# Nanobody mutations at the helical face of a DUF3347 protein

The binder covers a mostly helical surface of a DUF3347 domain-containing protein from Sphingobacteriaceae, where acidic side chains lie beside exposed leucines and isoleucines. It is a 123-residue nanobody that meets this face with all three CDR loops and part of its framework.

Target sequence: MKKVIFTLAIAAIVLSACNQTEKKDGVANATTEDVKTSKEEVIKSPVMAGYISIKDALAKDDSKAAANAALTLAKSIKGFDESSLTTEQKTAFLNIKLDALEHAEHIGDNTDKIEHQRDHFKMLSEDIYIMAKNVDASQTFYKITCPMYKNGAFWLSTTQDIKNPFYGNKMSTCGSVEETIN

Starting nanobody: QVQLQESGGGLVQPGGSLRLSCAASGDTSNIRLAGWYRQAPGHQRELVAVKTGYKYTYYTESVKGRFTISRDNARKMVYLQMNSLKPEDTAVYYCNAVPRGKVVTTLSEYQYWGQGTQVTVSS

In silico complex, binder last:
């Protein structure tokens, strides 16, 4: 499933692809056709997978999907594997985890308030950036920056495609890759 | 640059109380989360309490029910009310905060520390 729905306020159910990627109304179709997106890889970190799901929902102006993804992200943050961190790193990581949890739960609690979700997503992106840089991620991420949102904001993505989660359809292409994180 | 200044430490008898204060100043409009850590001689600095800007409060097990962290966002203050103090609570107490709106690249840059205030619970 690719080319996601841009529909405002749609309670779309994201259908999992068997290794690739679809749309619905009420119960027009109980299953999705398996559509391969060009460079889709399995996201190995549950934290990054949940974060990317929020990003993708906000990029489509879908506040309900963003809220649902945020609740899943909050669960994943609680289970984050810190075994590779030193004692000093774990102290700073605890602070980042608690801040990220608060923002994720705030996104999840505000299912009909996309502007509020985006405010928290900005701060969440900052926390996820630090988490990603300080743990051996077996996967490449891109830091993409848009200077227009609230004097500058960034998000992380698994691809270099520019689909802005802060503006959605209003300004989907506002962004540039500022950093590659390995 | 964010500055944190602790106050309120001192000498107290076992069972006594102290209230620590931490004032934040400098280049920050707000604080995302705040915490208190402590370090006894010969030990590593350990977490005592953390309060986020909205929902979460965490206490290390040895202080639960005795210590209370609170914030006054208007005054940019963080407090630690310490009751039923024990000799084991003797340490230098450090305020820690994560400022709002700062983007940093390392864990050590993510938070700011005060210089510490000594708490001594006499024996």
């Amino acid at each position: 499933m690719k080319k996601v729905i841009f529909t405002l306020a749609i309670a779309a159910i994201v259908l999992s692809a068997c290794n690739q990627t679809e749309k619905k109304d009420g119960v027009a179709n109980a299953t999705t056709e398996d559509v391969k997106t060009s460079k889709e890889e399995v996201i190995k970190s549950p934290v990054m997978a949940g974060y990317i799901s929020i990003k993708d929902a906000l990029a489509k102006d879908d506040s309900k999907a963003a809220a649902n993804a945020a609740l899943t992200l909050a669960k994943s943050i609680k289970g984050f594997d810190e075994s590779s961190l030193t004692t000093e790193q774990k102290t700073a990581f605890l602070n980042i985890k608690l801040d990220a949890l608060e923002h994720a739960e705030h996104i999840g609690d505000n299912t009909d308030k996309i502007e509020h979700q985006r405010d928290h997503f900005k701060m969440l992106s900052e926390d996820i950036y630090i988490m990603a840089k300080n743990v051996d991620a077996s996967q490449t991420f891109y830091k993409i920056t848009c200077p227009m949102y609230k004097n500058g904001a960034f998000w992380l993505s698994t691809t270099q495609d520019i689909k802005n989660p802060f503006y959605g359809n209003k300004m989907s292409t506002c962004g540039s890759v500022e950093e590659t994180i390995n | 640059q964010v500055q944190l200044q602790e106050s309120g430490g001192g000498l107290v008898q076992p069972g006594g109380s102290l209230r620590l204060s931490c004032a934040a100043s400098g280049d920050t409009s707000n604080i995302r989360l705040a915490g208190w850590y402590r370090q006894a001689p010969g030990h590593q600095r350990e977490l005592v309490a953390v309060k986020t800007g909205y929902k979460y409060t965490y206490y290390t097990e040895s202080v639960k029910g005795r210590f209370t962290i609170s914030r006054d966002n208007a005054r940019k203050m963080v407090y630690l009310q310490m009751n039923s103090l024990k000799p084991e609570d003797t340490a230098v107490y450090y305020c820690n905060a994560v400022p709002r709106g700062k983007v940093v690249t390392t864990l050590s840059e993510y938070q700011y520390w005060g210089q510490g205030t000594q708490v001594t619970v006499s024996s």

Numbering is sequential along each chain and follows no antibody scheme. Every structure, and every gain, loss or neutral result, is a computed estimate rather than a measurement.

## T105->V

Binder T105, in CDR3, only grazes target Y129, I130 and K133. With valine, the modelled interaction is about as strong as in the starting design, and the mutation is set aside. The similarly sized valine also skims the surface, suggesting that the threonine hydroxyl contributes little.

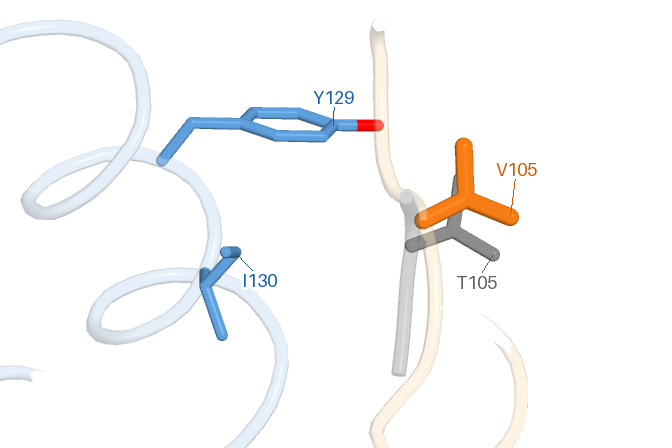
T105->V near target Y129 and I130, with the old side chain gray, the new one orange and target residues blue. These views use one predicted model apiece and draw its polar contacts as dashes; some don't hold up in repeat predictions, and the text doesn't count them.

## Y56->L

In CDR2, binder Y56 lies against target L98, L101, E102 and E105 and hydrogen-bonds to E105. Leucine leaves the modelled interaction essentially unchanged and is not adopted. It packs against only L101 and E102, and binder K55 loses its salt bridge to E105. A fairly large nonpolar side chain appears sufficient here.

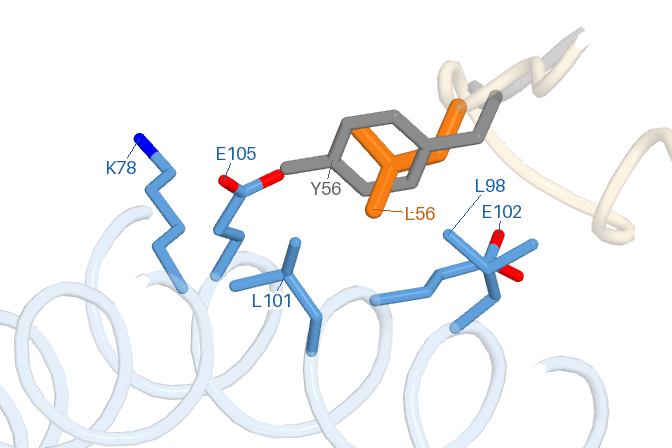
Y56->L beside target L98, L101, E102 and E105.

## R32->Y

Binder R32, in CDR1, forms salt bridges with target D99, E126 and D127 and a hydrogen bond to the M123 backbone. Tyrosine weakens the modelled interaction, so arginine stays. The neutral ring merely brushes D99 and probably suits this acidic cluster poorly, even though binder R100 picks up a salt bridge to D99.

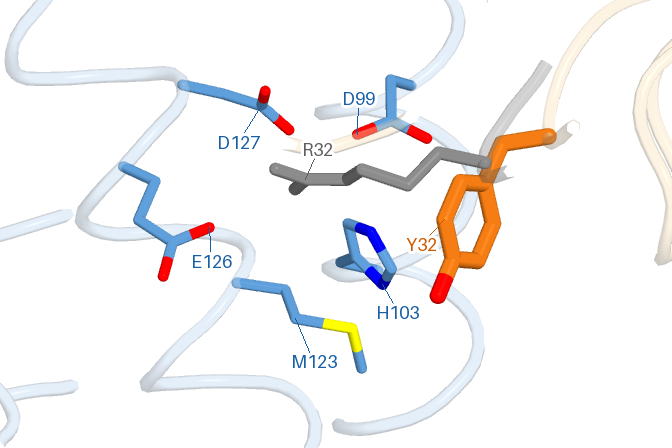
R32->Y among target D99, M123, E126 and D127.

## Y110->W

Binder Y110, in CDR3, rests on target I96 and I130 and hydrogen-bonds to D127. The modelled interaction holds steady with tryptophan, and tyrosine is retained. The larger ring adds packing against target N95 and D99 but gives up the hydrogen bond, so gains and losses may cancel.

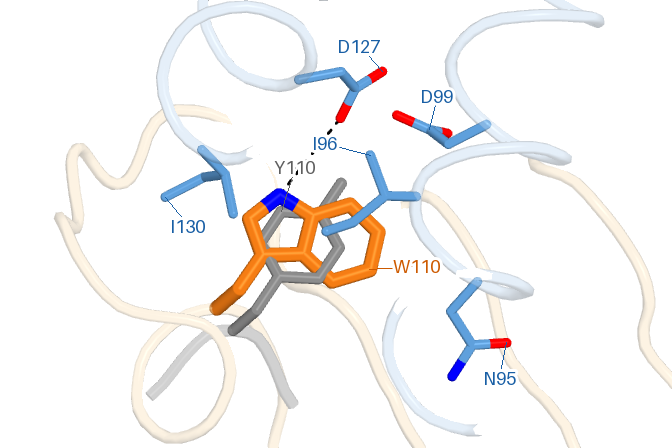
Y110->W with target N95, I96, D99, D127 and I130.

## Y110->D

This variant replaces the same ring over target I96 and I130 with a short acid. Again the modelled interaction hardly changes, and the mutation is not kept. Aspartate makes no stable contact, the binder shifts, and its R32 loses salt bridges to target D99 and E126. The contacts do not explain this tolerance.

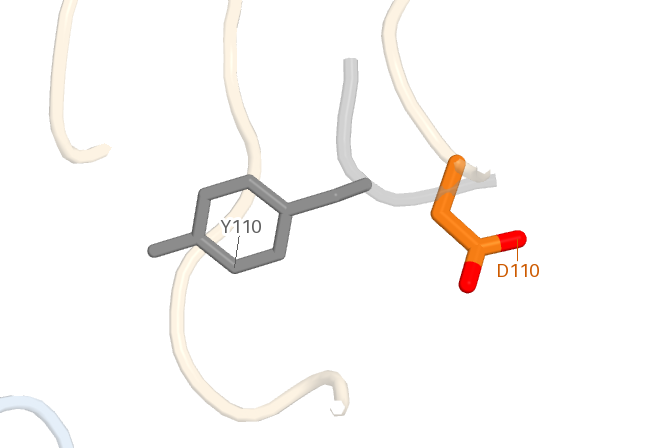
Y110->D, with the old binder laid onto the new pose and no target residue near enough to draw.

## Y56->S

Serine removes the binder ring that spans target L98, L101, E102 and E105. The modelled interaction gets weaker, and Y56 remains. Serine still hydrogen-bonds to E105 but packs only against L101. Since leucine is tolerated without that bond, nonpolar bulk seems to matter more than a hydroxyl.

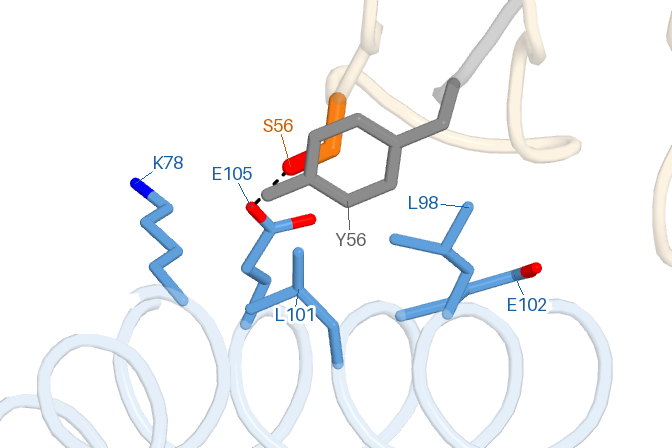
Y56->S beside target L98, L101, E102 and E105.

## G53->N

Binder G53, in CDR2, hydrogen-bonds through its backbone to target E102. Asparagine makes the modelled interaction stronger, and this variant becomes the best design so far. N53 itself touches E102 only lightly. Binder R100 takes over the salt bridge to target E126 from R32, and binder Y37 loses its hydrogen bond to target N95. These changes offer no clear reason for the gain.

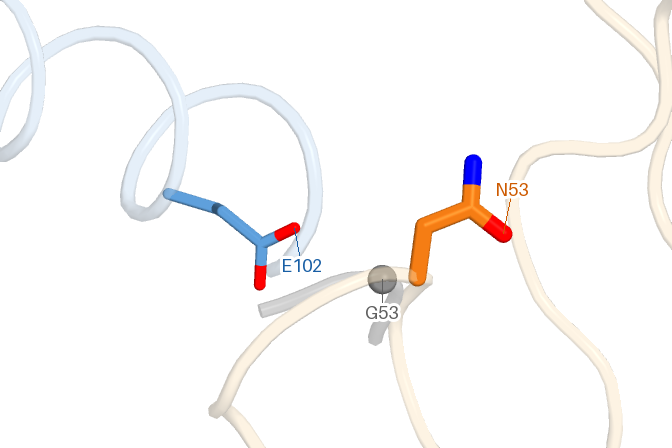
G53->N next to target E102.

## L107->V

In the design carrying N53, binder L107 of CDR3 sits against target Q89, A92 and N134. Shortening it to valine gives a weaker modelled interaction, so leucine stays. Valine just brushes target E88 and A92, and probably lacks the reach to pack against this patch.

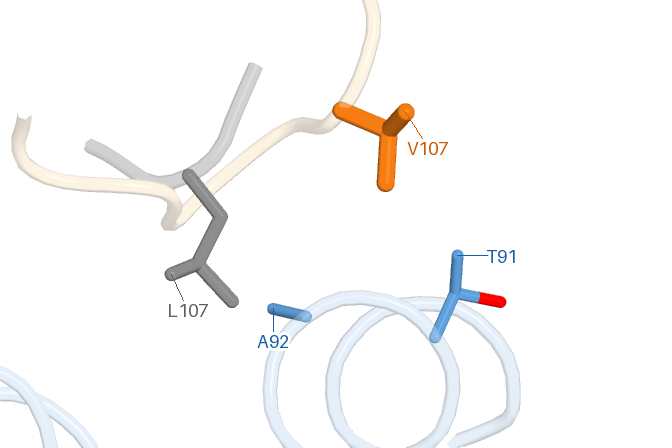
L107->V near target T91 and A92, with the old binder laid onto the new pose.

## T57->E, R100->I, T105->V and T106->S

Binder R100, in CDR3, packs against target M123 and forms a salt bridge with E126. Binder T57 in CDR2 has no stable contact, while T105 and T106 graze target N134. Together the mutations strengthen the modelled interaction, and all four join N53 in the best design so far.

I100 packs against target D99 and E126, and binder R32 regains its M123 packing and E126 salt bridge. The other new side chains touch the target only lightly. Removing a competing arginine may help R32, but no single mutation can be credited.

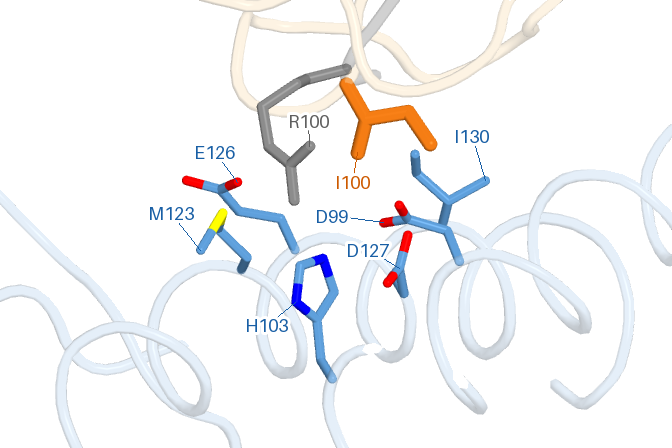
R100->I among target D99, M123, E126 and D127.

## R32->H

Binder R32 now pairs again with target D99, E126 and D127. With histidine in its place, the modelled interaction is far weaker, and the variant is dropped. Histidine packs against and hydrogen-bonds to D99 alone. Shorter and mostly uncharged, it presumably cannot span the cluster.

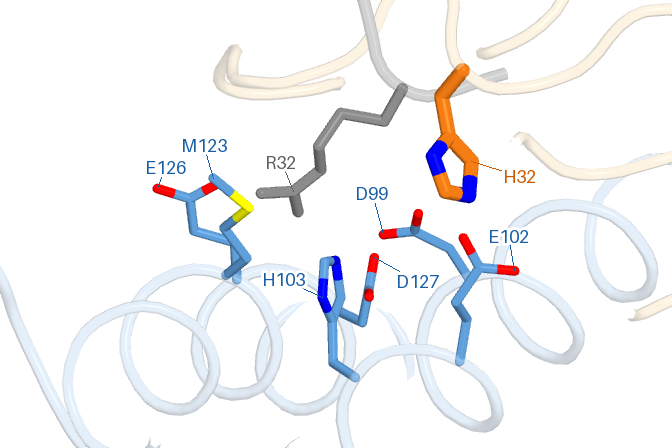
R32->H among target D99, M123, E126 and D127.

## R32->K

Lysine puts a different positive group where binder R32 meets those three acids and the target M123 backbone. The modelled interaction weakens sharply, so arginine is kept. Lysine holds a salt bridge only to D99. Charge alone seems insufficient, and the likely difference is arginine's longer reach and broad guanidinium group, which donates hydrogen bonds in several directions.

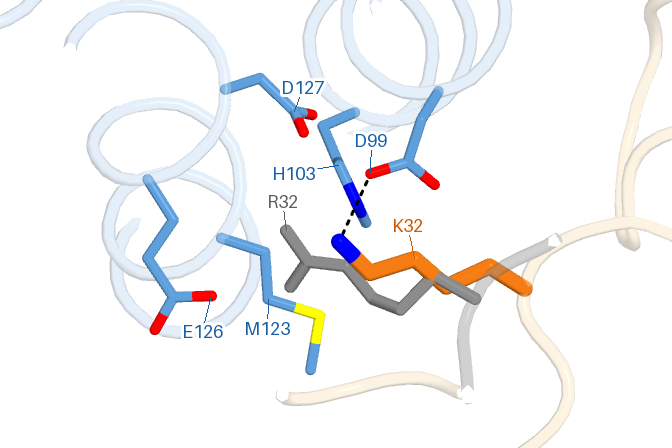
R32->K facing target D99, M123, E126 and D127.

## G101->T

Binder G101, in CDR3, makes glancing contact with target E126. Threonine yields a stronger modelled interaction and is carried forward. It has no stable target contact, but neighbouring binder K102 now lies against target F154. Replacing a flexible glycine may steady the loop in a useful shape.

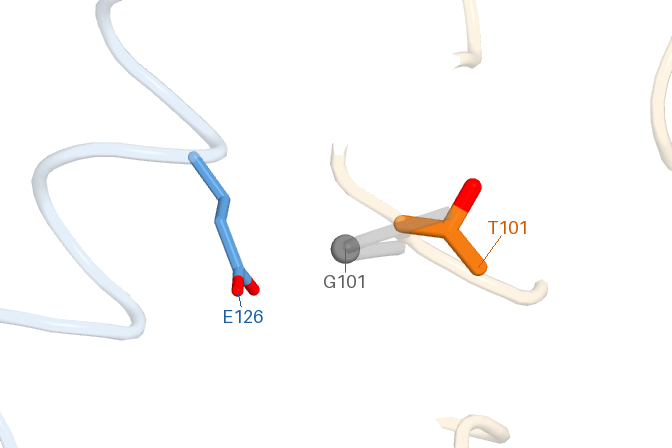
G101->T near target E126.

## I100->T

In the best design so far, which now includes T101, binder I100 packs against target I96 and D99. The modelled interaction becomes much weaker with threonine, and isoleucine stays. Threonine only grazes target M123 and E126, and binder K102 loses its packing against F154. The smaller, more polar side chain probably gives CDR3 less support against the target.

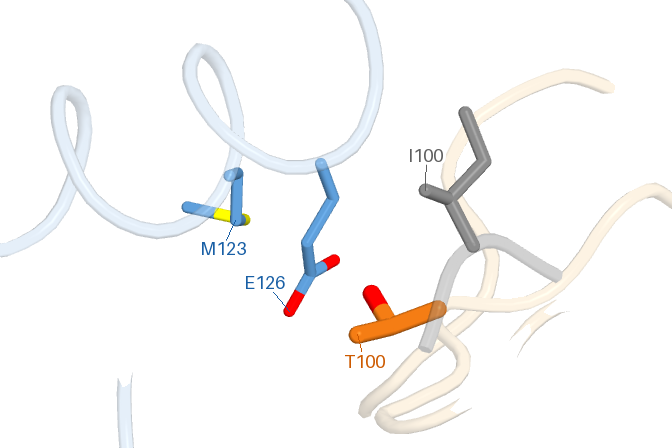
I100->T near target M123 and E126, with the old binder laid onto the new pose.

## L33->F, V50->P, Y56->F and V98->P

Binder L33, in CDR1, rests on target N95 and L98, and binder Y56 hydrogen-bonds to target E105 while covering its helix. Binder V50 in CDR2 brushes target L94, N95 and L98, and binder V98 in CDR3 brushes N95. The combination weakens the modelled interaction, and none of it is kept.

The pose shifts, with F33 against target N95, I96 and D99, and P50 against L94 and L98. F56 keeps the ring's packing without the hydrogen bond, and P98 has no stable contact. Extra bulk or backbone strain from the prolines could be responsible, but the effects cannot be separated.

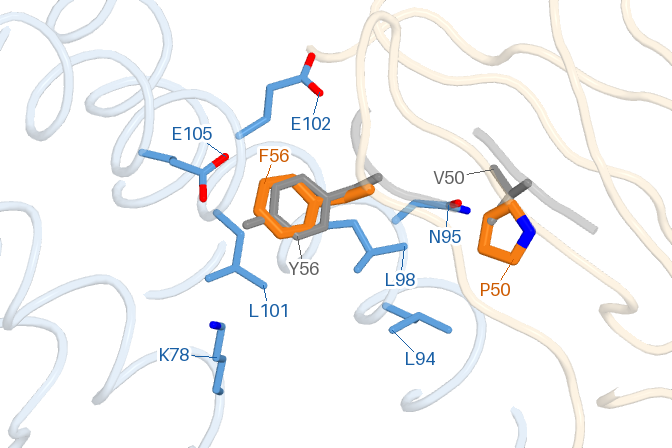
Y56->F and V50->P with target L94, N95, L98, L101, E102 and E105.

## S108->N

Binder S108, in CDR3, has no lasting contact with the target. Asparagine makes no appreciable difference to the modelled interaction and is left out. It finds no steady partner either, which probably accounts for the result.

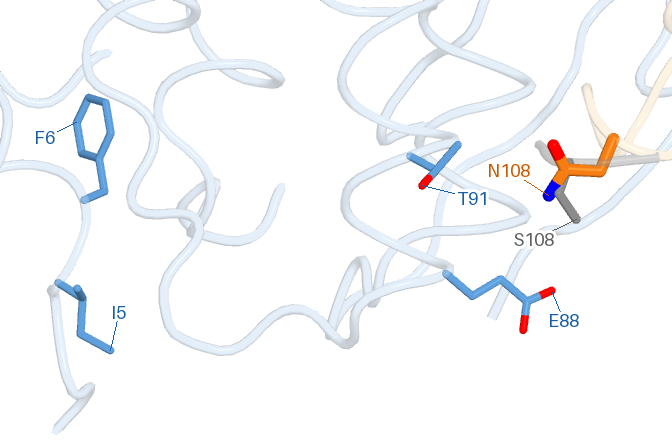
S108->N with target I5, F6, E88 and T91.

## L33->I

This mutation moves the branch point of binder L33, which packs against target N95 and L98. A weaker modelled interaction results, so leucine remains. Isoleucine keeps N95 but exchanges L98 for D99, plausibly a poorer partner for a hydrocarbon side chain.

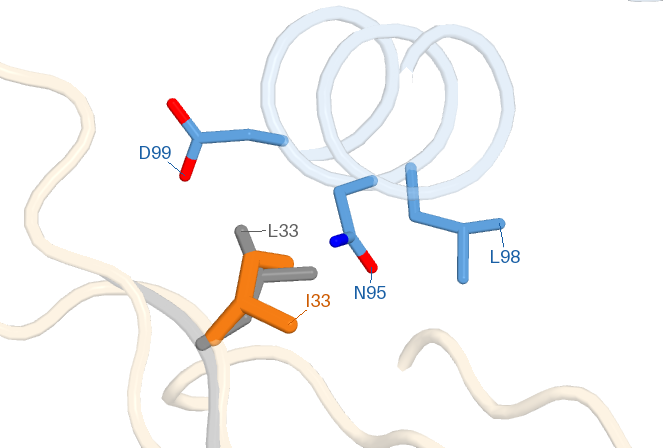
L33->I beside target N95, L98 and D99.

## T52->W

Binder T52, in CDR2, sits against target L98 and E102 and hydrogen-bonds to E102. Tryptophan greatly weakens the modelled interaction and is rejected. It keeps those contacts, adds target N95 and D99, and bonds to the L98 backbone. However, the binder shifts, and its R32 loses packing against target D99 and M123 as well as the M123 backbone bond. The large ring seems to win local contacts by displacing the arginine.

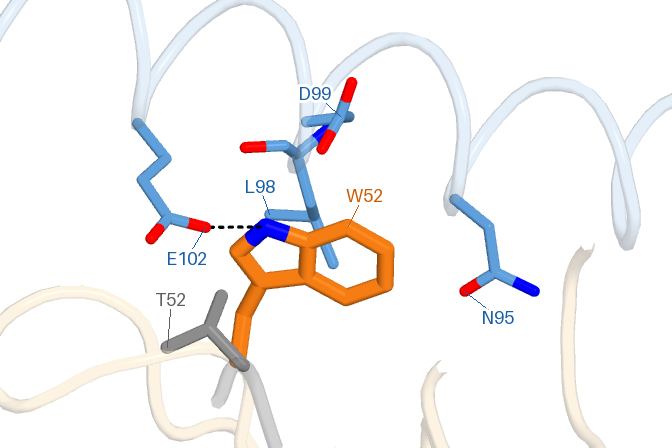
T52->W with target N95, L98, D99 and E102, the old binder laid onto the new pose.

## The resulting design

The best design overall carries G53->N, T57->E, R100->I, G101->T, T105->V and T106->S. Its modelled interaction is far stronger than that of the starting nanobody, and its interface is predicted with confidence.

Final sequence: QVQLQESGGGLVQPGGSLRLSCAASGDTSNIRLAGWYRQAPGHQRELVAVKTNYKYEYYTESVKGRFTISRDNARKMVYLQMNSLKPEDTAVYYCNAVPITKVVVSLSEYQYWGQGTQVTVSS

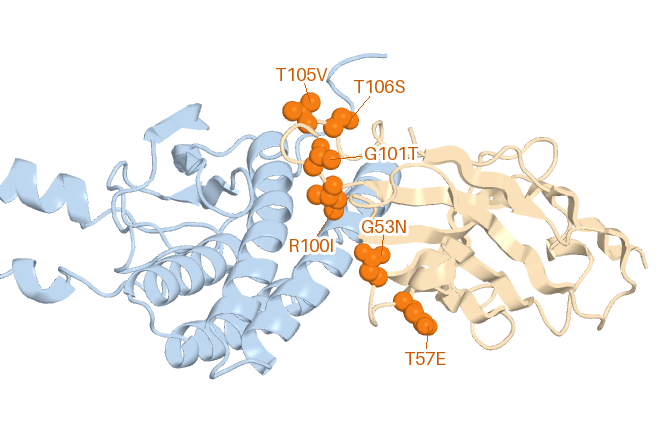
The whole final complex, with the target pale blue, the binder pale orange and the mutated side chains as orange spheres.

## What this target wants from a binder

The predictions favor arginine at binder position 32, reaching target D99, E126, D127 and the M123 backbone. Some of its salt bridges can lapse without evident cost, but tyrosine, histidine and even lysine are poor substitutes.

Around it, they favor nonpolar side chains of particular shapes: binder L33 on target N95 and L98, binder I100 on target I96 and D99, and binder L107 on target A92, I96 and N134. In CDR2, a small T52 and the backbone of residues 53 to 55 hydrogen-bond to target E102, while position 56 needs bulk, from tyrosine or leucine. Asparagine at 53 and threonine at 101 are preferred to glycine, perhaps through loop shape. Binder positions 105, 108 and 110 tolerate the substitutions tried.

The predictions argue against shrinking binder positions 100 or 107, cutting 56 down to serine, rebranching 33 or placing a large ring at 52, where added contacts come with a displaced R32.